The target is a zinc- or iron-chelating domain-containing protein from Alphaproteobacteria, and the sequence here may be just one domain of it.

Target sequence: MALSPISGRDCDGCTACCAFPPIHSEELRKPANTLCVHCVEGGGCSVYSARPTVCRGFYCGWFFLPELGPEWHPNNSGIVLRSESFEDNAVTLLILRLSPFLVSEEFAATVGGWIEADIGVEFERLGPPAHLPAKMRINELLVDAVAARDLREMQKLFAWSLAHIDNTHEWEADSTPMLSHLRA

Starting binder, an 89-residue minibinder: MGMLDFFLGDKEEEQYENVRKIRSHAGLPPISFEDFKKWSKKERLEYAIEFFKNAIENYEAEGDKSAVVKLMLEVLKEQLEIAKKLYAQ

Co-folded model of the target and the binder:
């Protein structure tokens, strides 16, 4: 896995990373799924030049996977690839919105390819504000449909997985206080 | 039928965790893993049916339905009918 972000890619106004992760640094503390106090309307960060170290080095997985084109950018797909899972030979797909991309041939082909390569694939959903996300590994559920090249069945299983996550989870509250020592 | 395996298959620990979470979400008393292991197939199907009914109700209550939500409803309704037929046997 490449550790350097792909040259020429940028966030293009995406603020997902300013919202979904908890942040626990001395400079900035925020709970999960809570918009950072420094996030500006229309995108971007009001303290960009003075970002905490944790923010400066953070890139979503799209920055590391050259085979994933612009349709996978979170602004287009509604999906944030979480690069933290790469060290575990897995890809975690944080699905922020239920976009038509999820039922596209491109999404199914890419996910199917990962499953065929024995790469773990996890679907992840956000809970309520200030709650931790929840995820489900889908490999075992999908393997037969992938082997059969059954696009329709894969799409049904994707839909089932998301419905299952959303309707079975006791969302864990994140008690991290919202604090910042940074100035705009 | 991979989807019903979340309720009926061989992975008792995963099934128990799903039931525990559903019960907690519904405000119902917790059950122990040992008590869950004693559940019959009919009892597991009752839980699956309740899960499908609740999920369908949640998605149908929302106004605007995307293509993904429509597919979710299709799948949930299909699985509900399969679960009901198995329960009636």
């Amino acid at each position: 896995m490449a550790l350097s972000p792909i040259s020429g890619r940028d966030c293009d106004g995406c603020t997902a990373c300013c919202a979904f992760p908890p942040i626990h640094s001395e400079e900035l503390r925020k709970p999960a799924n809570t918009l950072c106090v420094h996030c500006v309307e229309g995108g971007g960060c009001s303290v960009y030049s003075a970002r905490p170290t944790v923010c400066r080095g953070f890139y979503c997985g799209w920055f590391f996977l050259p085979e994933l084109g612009p349709e996978w950018h979170p602004n287009n797909s509604g999906i944030v690839l979480r690069s933290e899972s790469f060290e575990d030979n897995a890809v975690t797909l944080l699905i922020l919105r239920l976009s038509p991309f999820l039922v596209s041939e491109e999404f199914a082909a890419t996910v199917g390819g990962w499953i065929e390569a024995d790469i773990g694939v996890e679907f992840e959903r956000l809970g309520p504000p200030a709650h931790l996300p929840a995820k489900m590994r889908i490999n075992e559920l999908l393997v037969d449909a992938v082997a059969a090249r059954d696009l329709r069945e894969m799409q049904k299983l994707f839909a089932w997985s998301l419905a299952h996550i959303d309707n079975t989870h006791e969302w864990e509250a994140d008690s991290t206080p919202m604090l910042s020592h940074l100035r705009a | 039928m991979g989807m019903l395996d979340f309720f009926l298959g061989d992975k008792e620990e995963e099934q128990y965790e799903n039931v525990r979470k559903i019960r907690s979400h519904a405000g119902l008393p917790p059950i122990s893993f040992e008590d869950f292991k004693k559940w019959s197939k009919k009892e597991r199907l009752e839980y699956a049916i309740e899960f499908f009914k609740n999920a369908i109700e949640n998605y149908e209550a929302e106004g605007d339905k995307s293509a993904v939500v429509k597919l979710m409803l299709e799948v949930l309704k299909e699985q509900l009918e399969i679960a009901k037929k198995l329960y009636a046997q």

Structures and binding outcomes alike are computed, the outcomes being estimates from predicted interfaces, and nothing here has been measured.

### V68F

The first mutant swaps V68, on the binder's helix 5, for phenylalanine in the starting design, which serves as the first running best. The predicted affinity conferred by V68F roughly equals that of the running best, so the change isn't carried forward.

V68 sits against the target's L98 and L102, a greasy patch. F68 keeps both and also reaches V103, F158, A159 and L162. Elsewhere, Y59 picks up L98 and an H-bond to D166, while E74 loses one of its two salt bridges, the one to K156. A larger nonpolar side chain suits a nonpolar patch, but the lost charge pair may offset the extra contact.

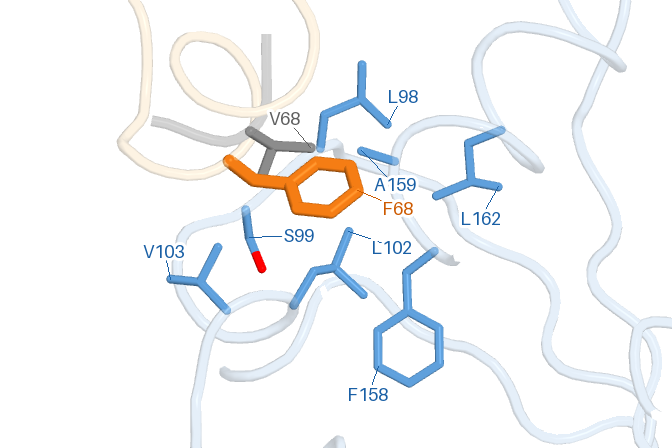
Close-up of V68F near target residues L98, S99, L102, V103, F158, A159 and L162, with the old side chain in gray, the new one in orange and the target's residues in blue. Only one of the repeated predictions is pictured each time, with dashes for its possible hydrogen bonds; some don't hold up in repeat predictions, and the text doesn't count them.

### K21G/L28M/N58R

This mutant carries three changes: K21G on helix 2, L28M in the loop after it, and N58R on helix 4. Seemingly, its affinity for the target is higher than that of the running best, as far as the predictions go. All three changes are carried forward, and this becomes the new running best.

K21 rests on the target's T168, whereas G21 only grazes T168, H169 and E170. Residue 28 has no lasting contact with the target before or after. N58 has an H-bond to N167, and R58 keeps one. Around them, N18 gains an H-bond to H164 and V75 reaches W160, while S24 loses its H-bond to E170 but stays in contact with it. Arginine is longer than asparagine and still polar, so it plausibly suits N167 too, but nothing here separates the three changes, and none of them can claim the gain.

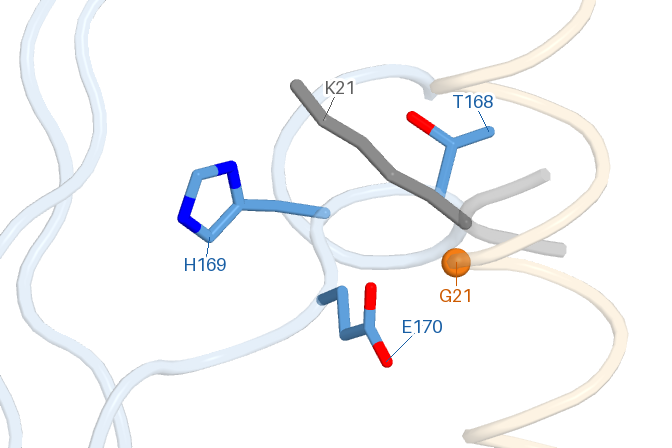
Close-up of K21G near target residues T168, H169 and E170.

### K11F/R58G/S66L

Here K11F falls in the loop after helix 1, R58G on helix 4, and S66L in the loop before helix 5. It seems that K11F/R58G/S66L, placed in the running best, is strongly unfavorable to binding by the computed ranking. The running best stays put.

K11 forms a salt bridge with the target's E140, and F11 finds no stable partner. R58 has its H-bond to N167, and G58, with no side chain, has nothing to offer there. L66 does better than S66 locally, settling onto L98 where the serine only brushes it. I22 also comes off T168, and V68 trades L102 for V103. The likely reason for the drop is that two polar contacts are lost and one small greasy contact doesn't make up for them, though the shares of K11F and R58G can't be told apart.

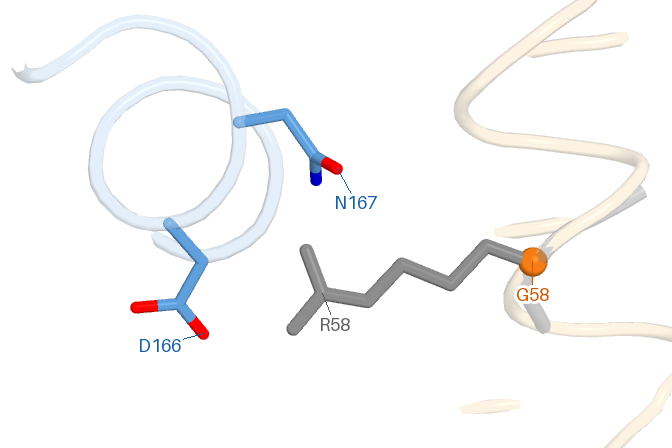
Close-up of R58G near target residues D166 and N167.

### R20N/A55N/V68L

The changes are R20N on helix 2, A55N on helix 4 and V68L on helix 5. Binding strength for this mutant is predicted to be far lower than for the running best, and none of the three is kept.

Two of the positions look fine on contacts alone. N55 gains an H-bond to the target's N167, which A55 merely grazes, and L68 holds L98 and L102 while adding V103 and A159. The visible loss is at position 20: R20 pairs with E170 in a salt bridge, and N20 makes no lasting contact. M72 also lets go of A163. Asparagine is neutral and shorter than arginine, so it can't replace that charge pair, which makes R20N the natural suspect, but only a suspect in a triple.

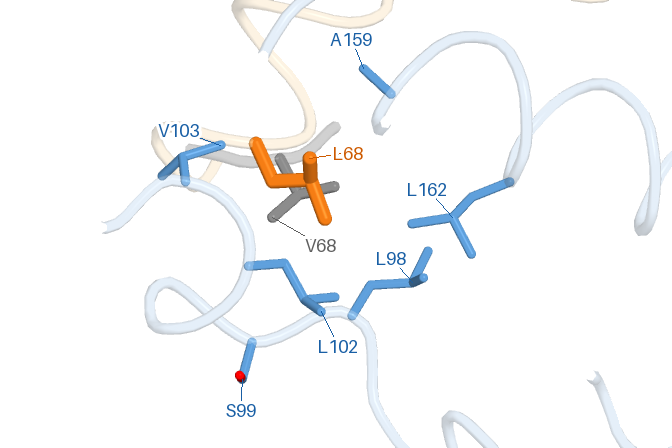
Close-up of V68L near target residues L98, S99, L102, V103, A159 and L162.

### Q15S/N18S/I22T

All three changes lie on helix 2. What Q15S/N18S/I22T does to predicted binding, relative to the running best, is reduce it, so the running best is unchanged.

Q15 has no firm contact to begin with, and S15 just skims M136 and R137. N18 loses its H-bond to H164, and S18 ends up grazing K135 and M136 instead. I22 rests on T168, but T22 doesn't hold on to it. The rest of the helix suffers too: R20 loses its salt bridge with E170 and H25 comes away from N167. V75 leaves W160, while F6 gains L141 and F7 gains W160. Threonine is smaller and more polar than isoleucine, so I22T may weaken the greasy contact, but the trial doesn't isolate it.

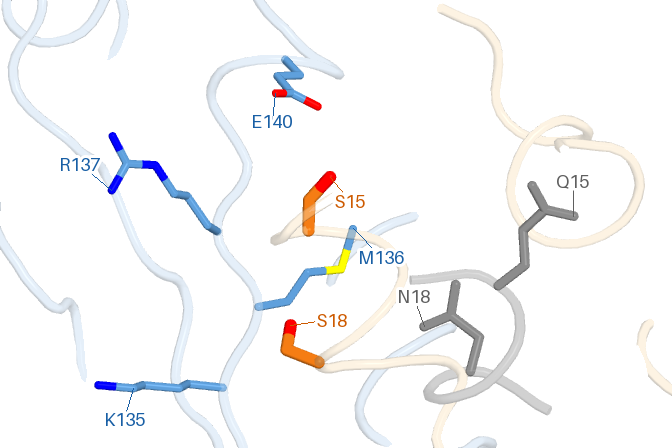
Close-up of Q15S and N18S near target residues K135, M136, R137 and E140, with the old binder laid onto the new pose.

### N18S

Now N18S is tried by itself on helix 2. Summary for N18S: a neutral change by prediction, and it isn't carried forward.

N18 has an H-bond to the target's H164, and S18 has one as well. Both side chains are small and polar, which probably explains why the swap costs nothing. It also suggests that N18S alone isn't what hurts the previous mutant.

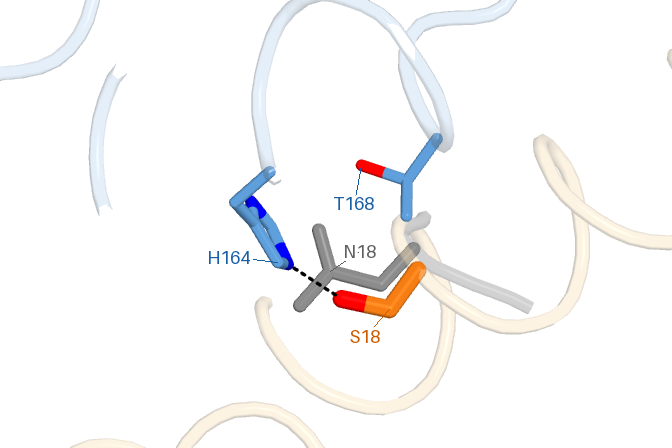
Close-up of N18S near target residues H164 and T168.

### I22P

This is a single change in the middle of helix 2. The predicted affinity conferred by I22P trails that of the running best, and I22 stays.

I22 sits on T168, while P22 scarcely meets it. The effects spread: K11 loses its salt bridge with E140, R20 loses the one with E170, and N18 loses its H-bond to H164. V68 does gain V103, and L76 gains A163. Proline fits poorly inside a helix, so the likely trouble is a disturbed helix 2, with its neighbors shifting as well.

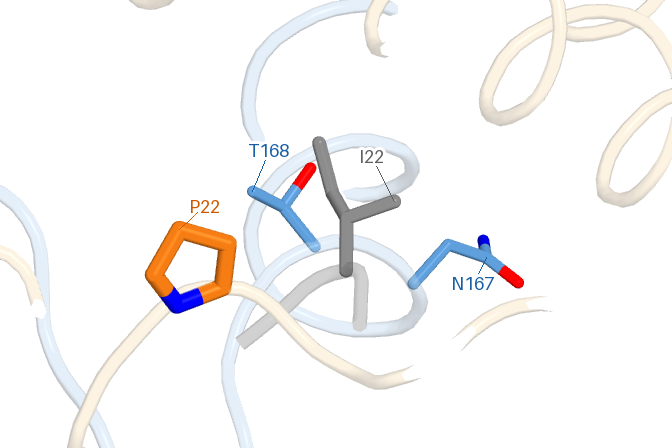
Close-up of I22P near target residues N167 and T168.

### R20N/S66W/V69N

R20N returns, this time with S66W in the loop before helix 5 and V69N on helix 5. Seemingly, this mutant's affinity for the target is far lower than that of the running best, according to the model. Nothing is carried forward.

R20 again gives up its salt bridge with E170, and N20 again finds no replacement. W66 is much bigger than S66, yet it only skims L98 and S99. V69 and N69 both just graze L98. The missing charge pair is the clearest loss, and it is shared with the earlier R20N triple. That strengthens the case for R20 without proving it, since neither trial tests R20N alone.

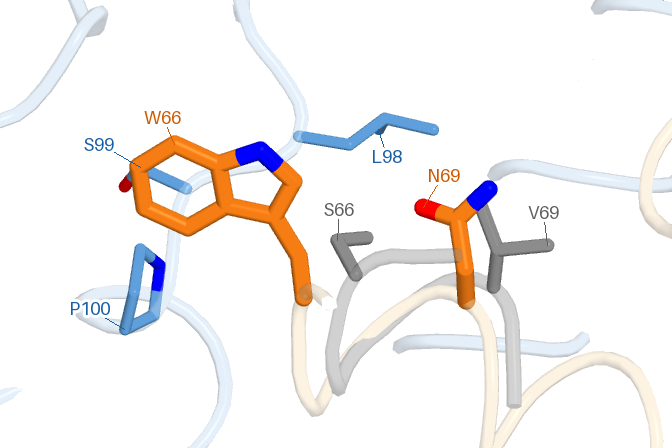
Close-up of S66W and V69N near target residues L98, S99 and P100.

### F7W

F7, on helix 1, becomes tryptophan. It seems that F7W, placed in the running best, is inconsequential for predicted binding, so F7 remains.

F7 grazes the target's W160, while W7 leans on H164 and T168. F51 also gains H164. Against that, I22 leaves T168, F52 leaves W160, and L76 swaps W160 for A163. One large aromatic replaces another, and the new contacts seem to be paid for by lost ones nearby.

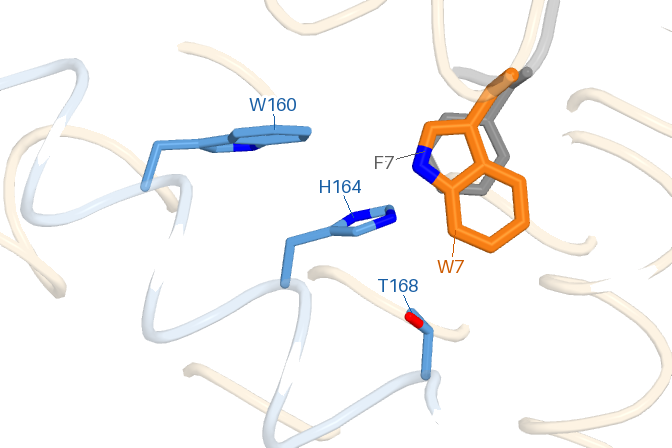
Close-up of F7W near target residues W160, H164 and T168.

### F52M

F52, on helix 4, becomes methionine. Binding strength for the F52M mutant is predicted to be higher than for the running best. The change is carried forward, giving a new running best.

F52 lies against the target's W160, and M52 does the same, so the direct contact is kept. The differences are around it: the backbone of M3 gains an H-bond to W160, F7 settles onto H164, and F51 reaches A163. Methionine is nonpolar like phenylalanine but has no rigid ring, which may let the neighbors sit closer. As a single change, F52M does earn the credit for this predicted gain.

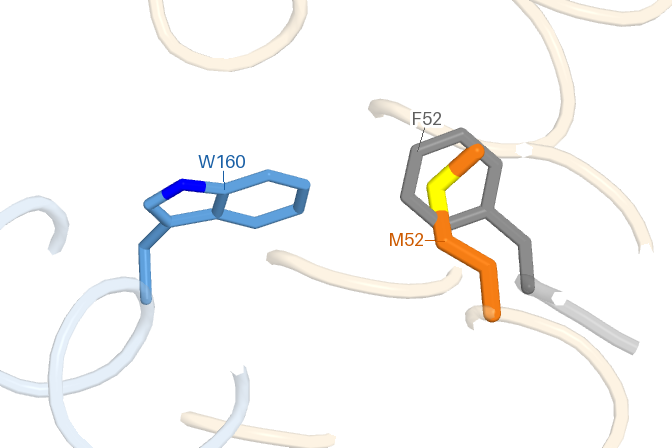
Close-up of F52M near target residue W160.

### V68I

Position 68 on helix 5 gets isoleucine. What V68I does to predicted binding, relative to the running best, is essentially nothing, and V68 stays.

I68 keeps L98 and L102 and adds V103, A159 and L162, while V69 picks up L98. As with V68F, more greasy contact brings no predicted gain. The contacts don't say why; valine may already fill the patch well enough.

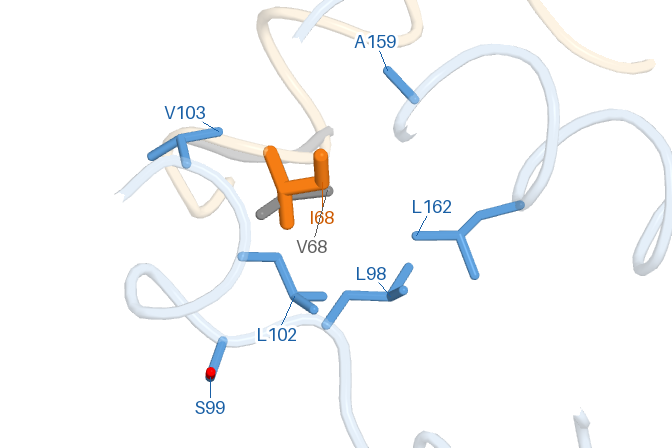
Close-up of V68I near target residues L98, S99, L102, V103, A159 and L162.

### L71M

L71, one helical turn further along helix 5, becomes methionine. Summary for L71M: a neutral change in the predictions, not carried forward.

L71 touches Q155, K156 and A159. M71 holds all three and adds R152. The two side chains are similar in size and both nonpolar, so a near tie is no surprise.

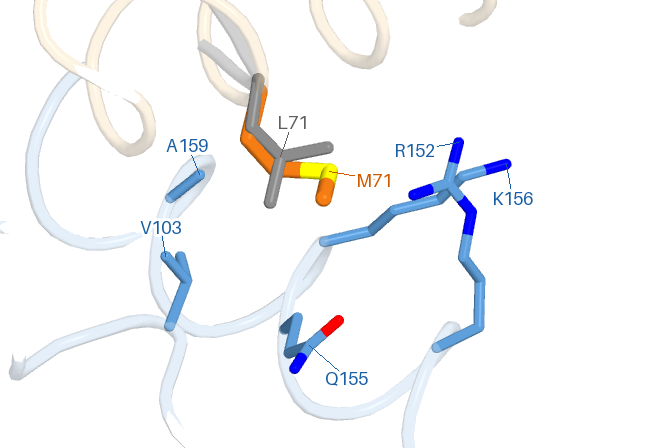
Close-up of L71M near target residues V103, R152, Q155, K156 and A159.

### M3Y/F6L/N18I

Two changes, M3Y and F6L, are on helix 1, and N18I is on helix 2. The modelled affinity conferred by M3Y/F6L/N18I is about equal to that of the running best, which therefore stands.

Y3 keeps K156, L157 and W160, along with the backbone H-bond to W160, and adds contact and an H-bond with E153. L6 covers the same M136, W160 and H164 as F6. I18 sits firmly on H164 and T168, which N18 only brushes. All three replacements keep a nonpolar surface against the target, which fits the level result, though gains and losses could be canceling out within the triple.

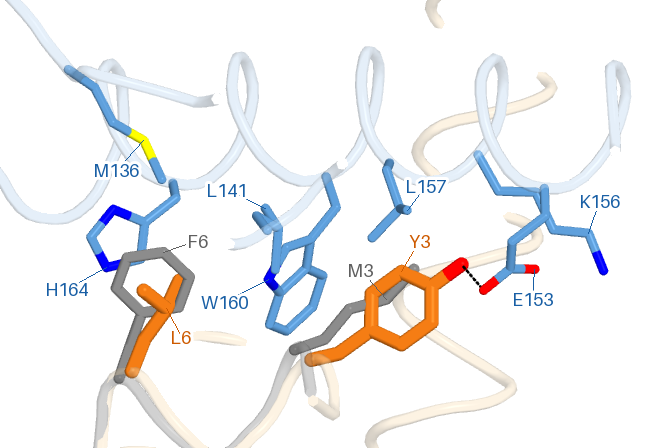
Close-up of M3Y and F6L near target residues M136, L141, E153, K156, L157, W160 and H164.

### S24I/Y59A/L71I

The changes are S24I on helix 2, Y59A on helix 4 and L71I on helix 5. Seemingly, this mutant's affinity is lower than that of the running best, again by prediction, and the running best is kept.

I24 still rests on E170, as S24 does. Y59 loses the most: it contacts A163 and has an H-bond to N167, and A59 keeps neither. I71 holds Q155 and K156 but swaps A159 for V103. The M3 backbone H-bond to W160 also disappears, and F7 leaves H164. Alanine is too small and nonpolar to replace tyrosine's contacts, so Y59A is a reasonable suspect, but it isn't isolated.

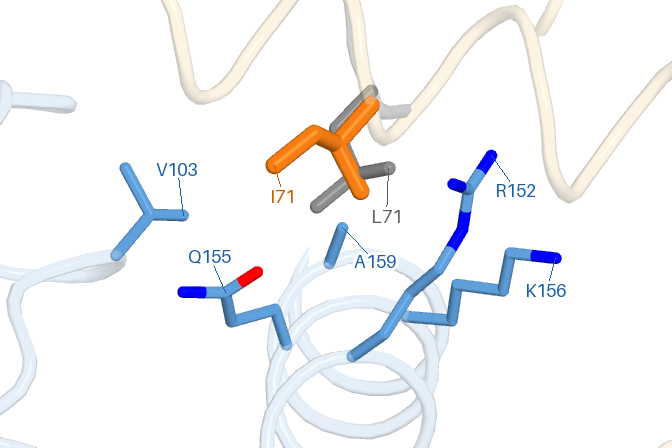
Close-up of L71I near target residues V103, R152, Q155, K156 and A159.

### N18S/G21R/E50I

N18S and G21R are on helix 2, and E50I is on helix 4. It seems that N18S/G21R/E50I, placed in the running best, is unfavorable to predicted binding, and none of it is carried forward.

R21 gains real contact with T168 and E170, where G21 only skims the surface. S18 still grazes H164, and residue 50 has no firm contact either way. Meanwhile I22 leaves T168, and H25 loses both N167 and its H-bond to the backbone of H169. A bulky arginine may crowd its helix 2 neighbors, but the contacts can't settle which change is to blame.

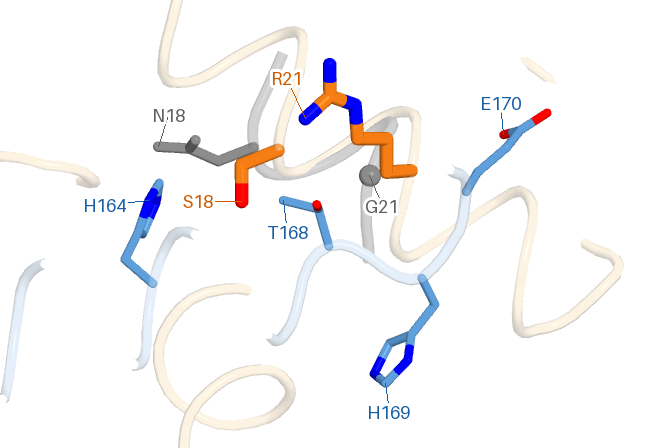
Close-up of G21R and N18S near target residues H164, T168, H169 and E170.

### The overall best

The best design is the F52M mutant, which also carries K21G, L28M and N58R. It is predicted to bind far better than the starting design, and its modelled interface is a confident one.

Final binder: MGMLDFFLGDKEEEQYENVRGIRSHAGMPPISFEDFKKWSKKERLEYAIEFMKNAIERYEAEGDKSAVVKLMLEVLKEQLEIAKKLYAQ

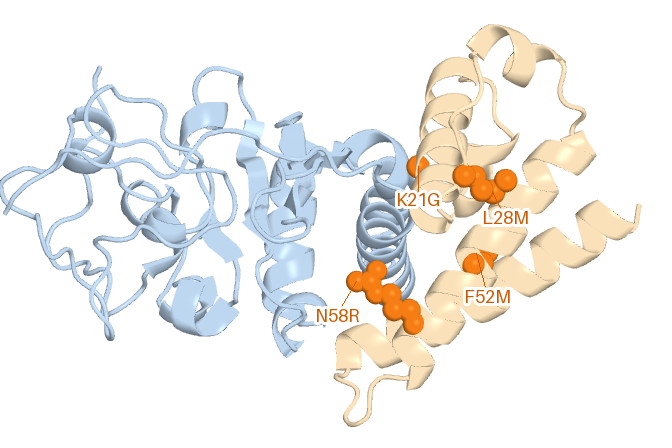
The whole final complex, with the target in pale blue, the binder in pale orange, and the side chains that differ from the start as orange spheres.

### What this target wants from a binder

The target's W160 is the hub, and the predictions favor surrounding it with nonpolar side chains: M3, F6, M52, V75 and L76 all touch it in the final design. Methionine at 52 is the one gain pinned to a single change. Position 7 accepts phenylalanine or tryptophan about equally.

On helix 5, V68 covers L98 and L102, and L71 covers Q155, K156 and A159. Both want a nonpolar side chain, but size matters little: phenylalanine or isoleucine at 68, and methionine at 71, come out level when tried alone. Extra contact there is no promise of a better design.

Charge matters at the edges. Keep R20 opposite E170, since both mutants with R20N fall far behind, though always in company. K11 opposite E140 likewise looks worth keeping, on the evidence of one triple. E74 and E78 pair with K156, and E74 also with R152, but neither is ever changed.

Around N167, favor side chains that can form H-bonds, such as R58 and Y59. Losing either one coincides with a worse prediction, in both cases alongside other changes.

On helix 2, keep I22 against T168 and avoid proline there, which is predicted to hurt on its own. Position 18 is tolerant, with serine level with asparagine. G21 belongs to the best design, and the one return to a large charged residue there does worse, again in a triple. Above all, be wary of changes that add a contact at one spot while loosening the rest of that helix.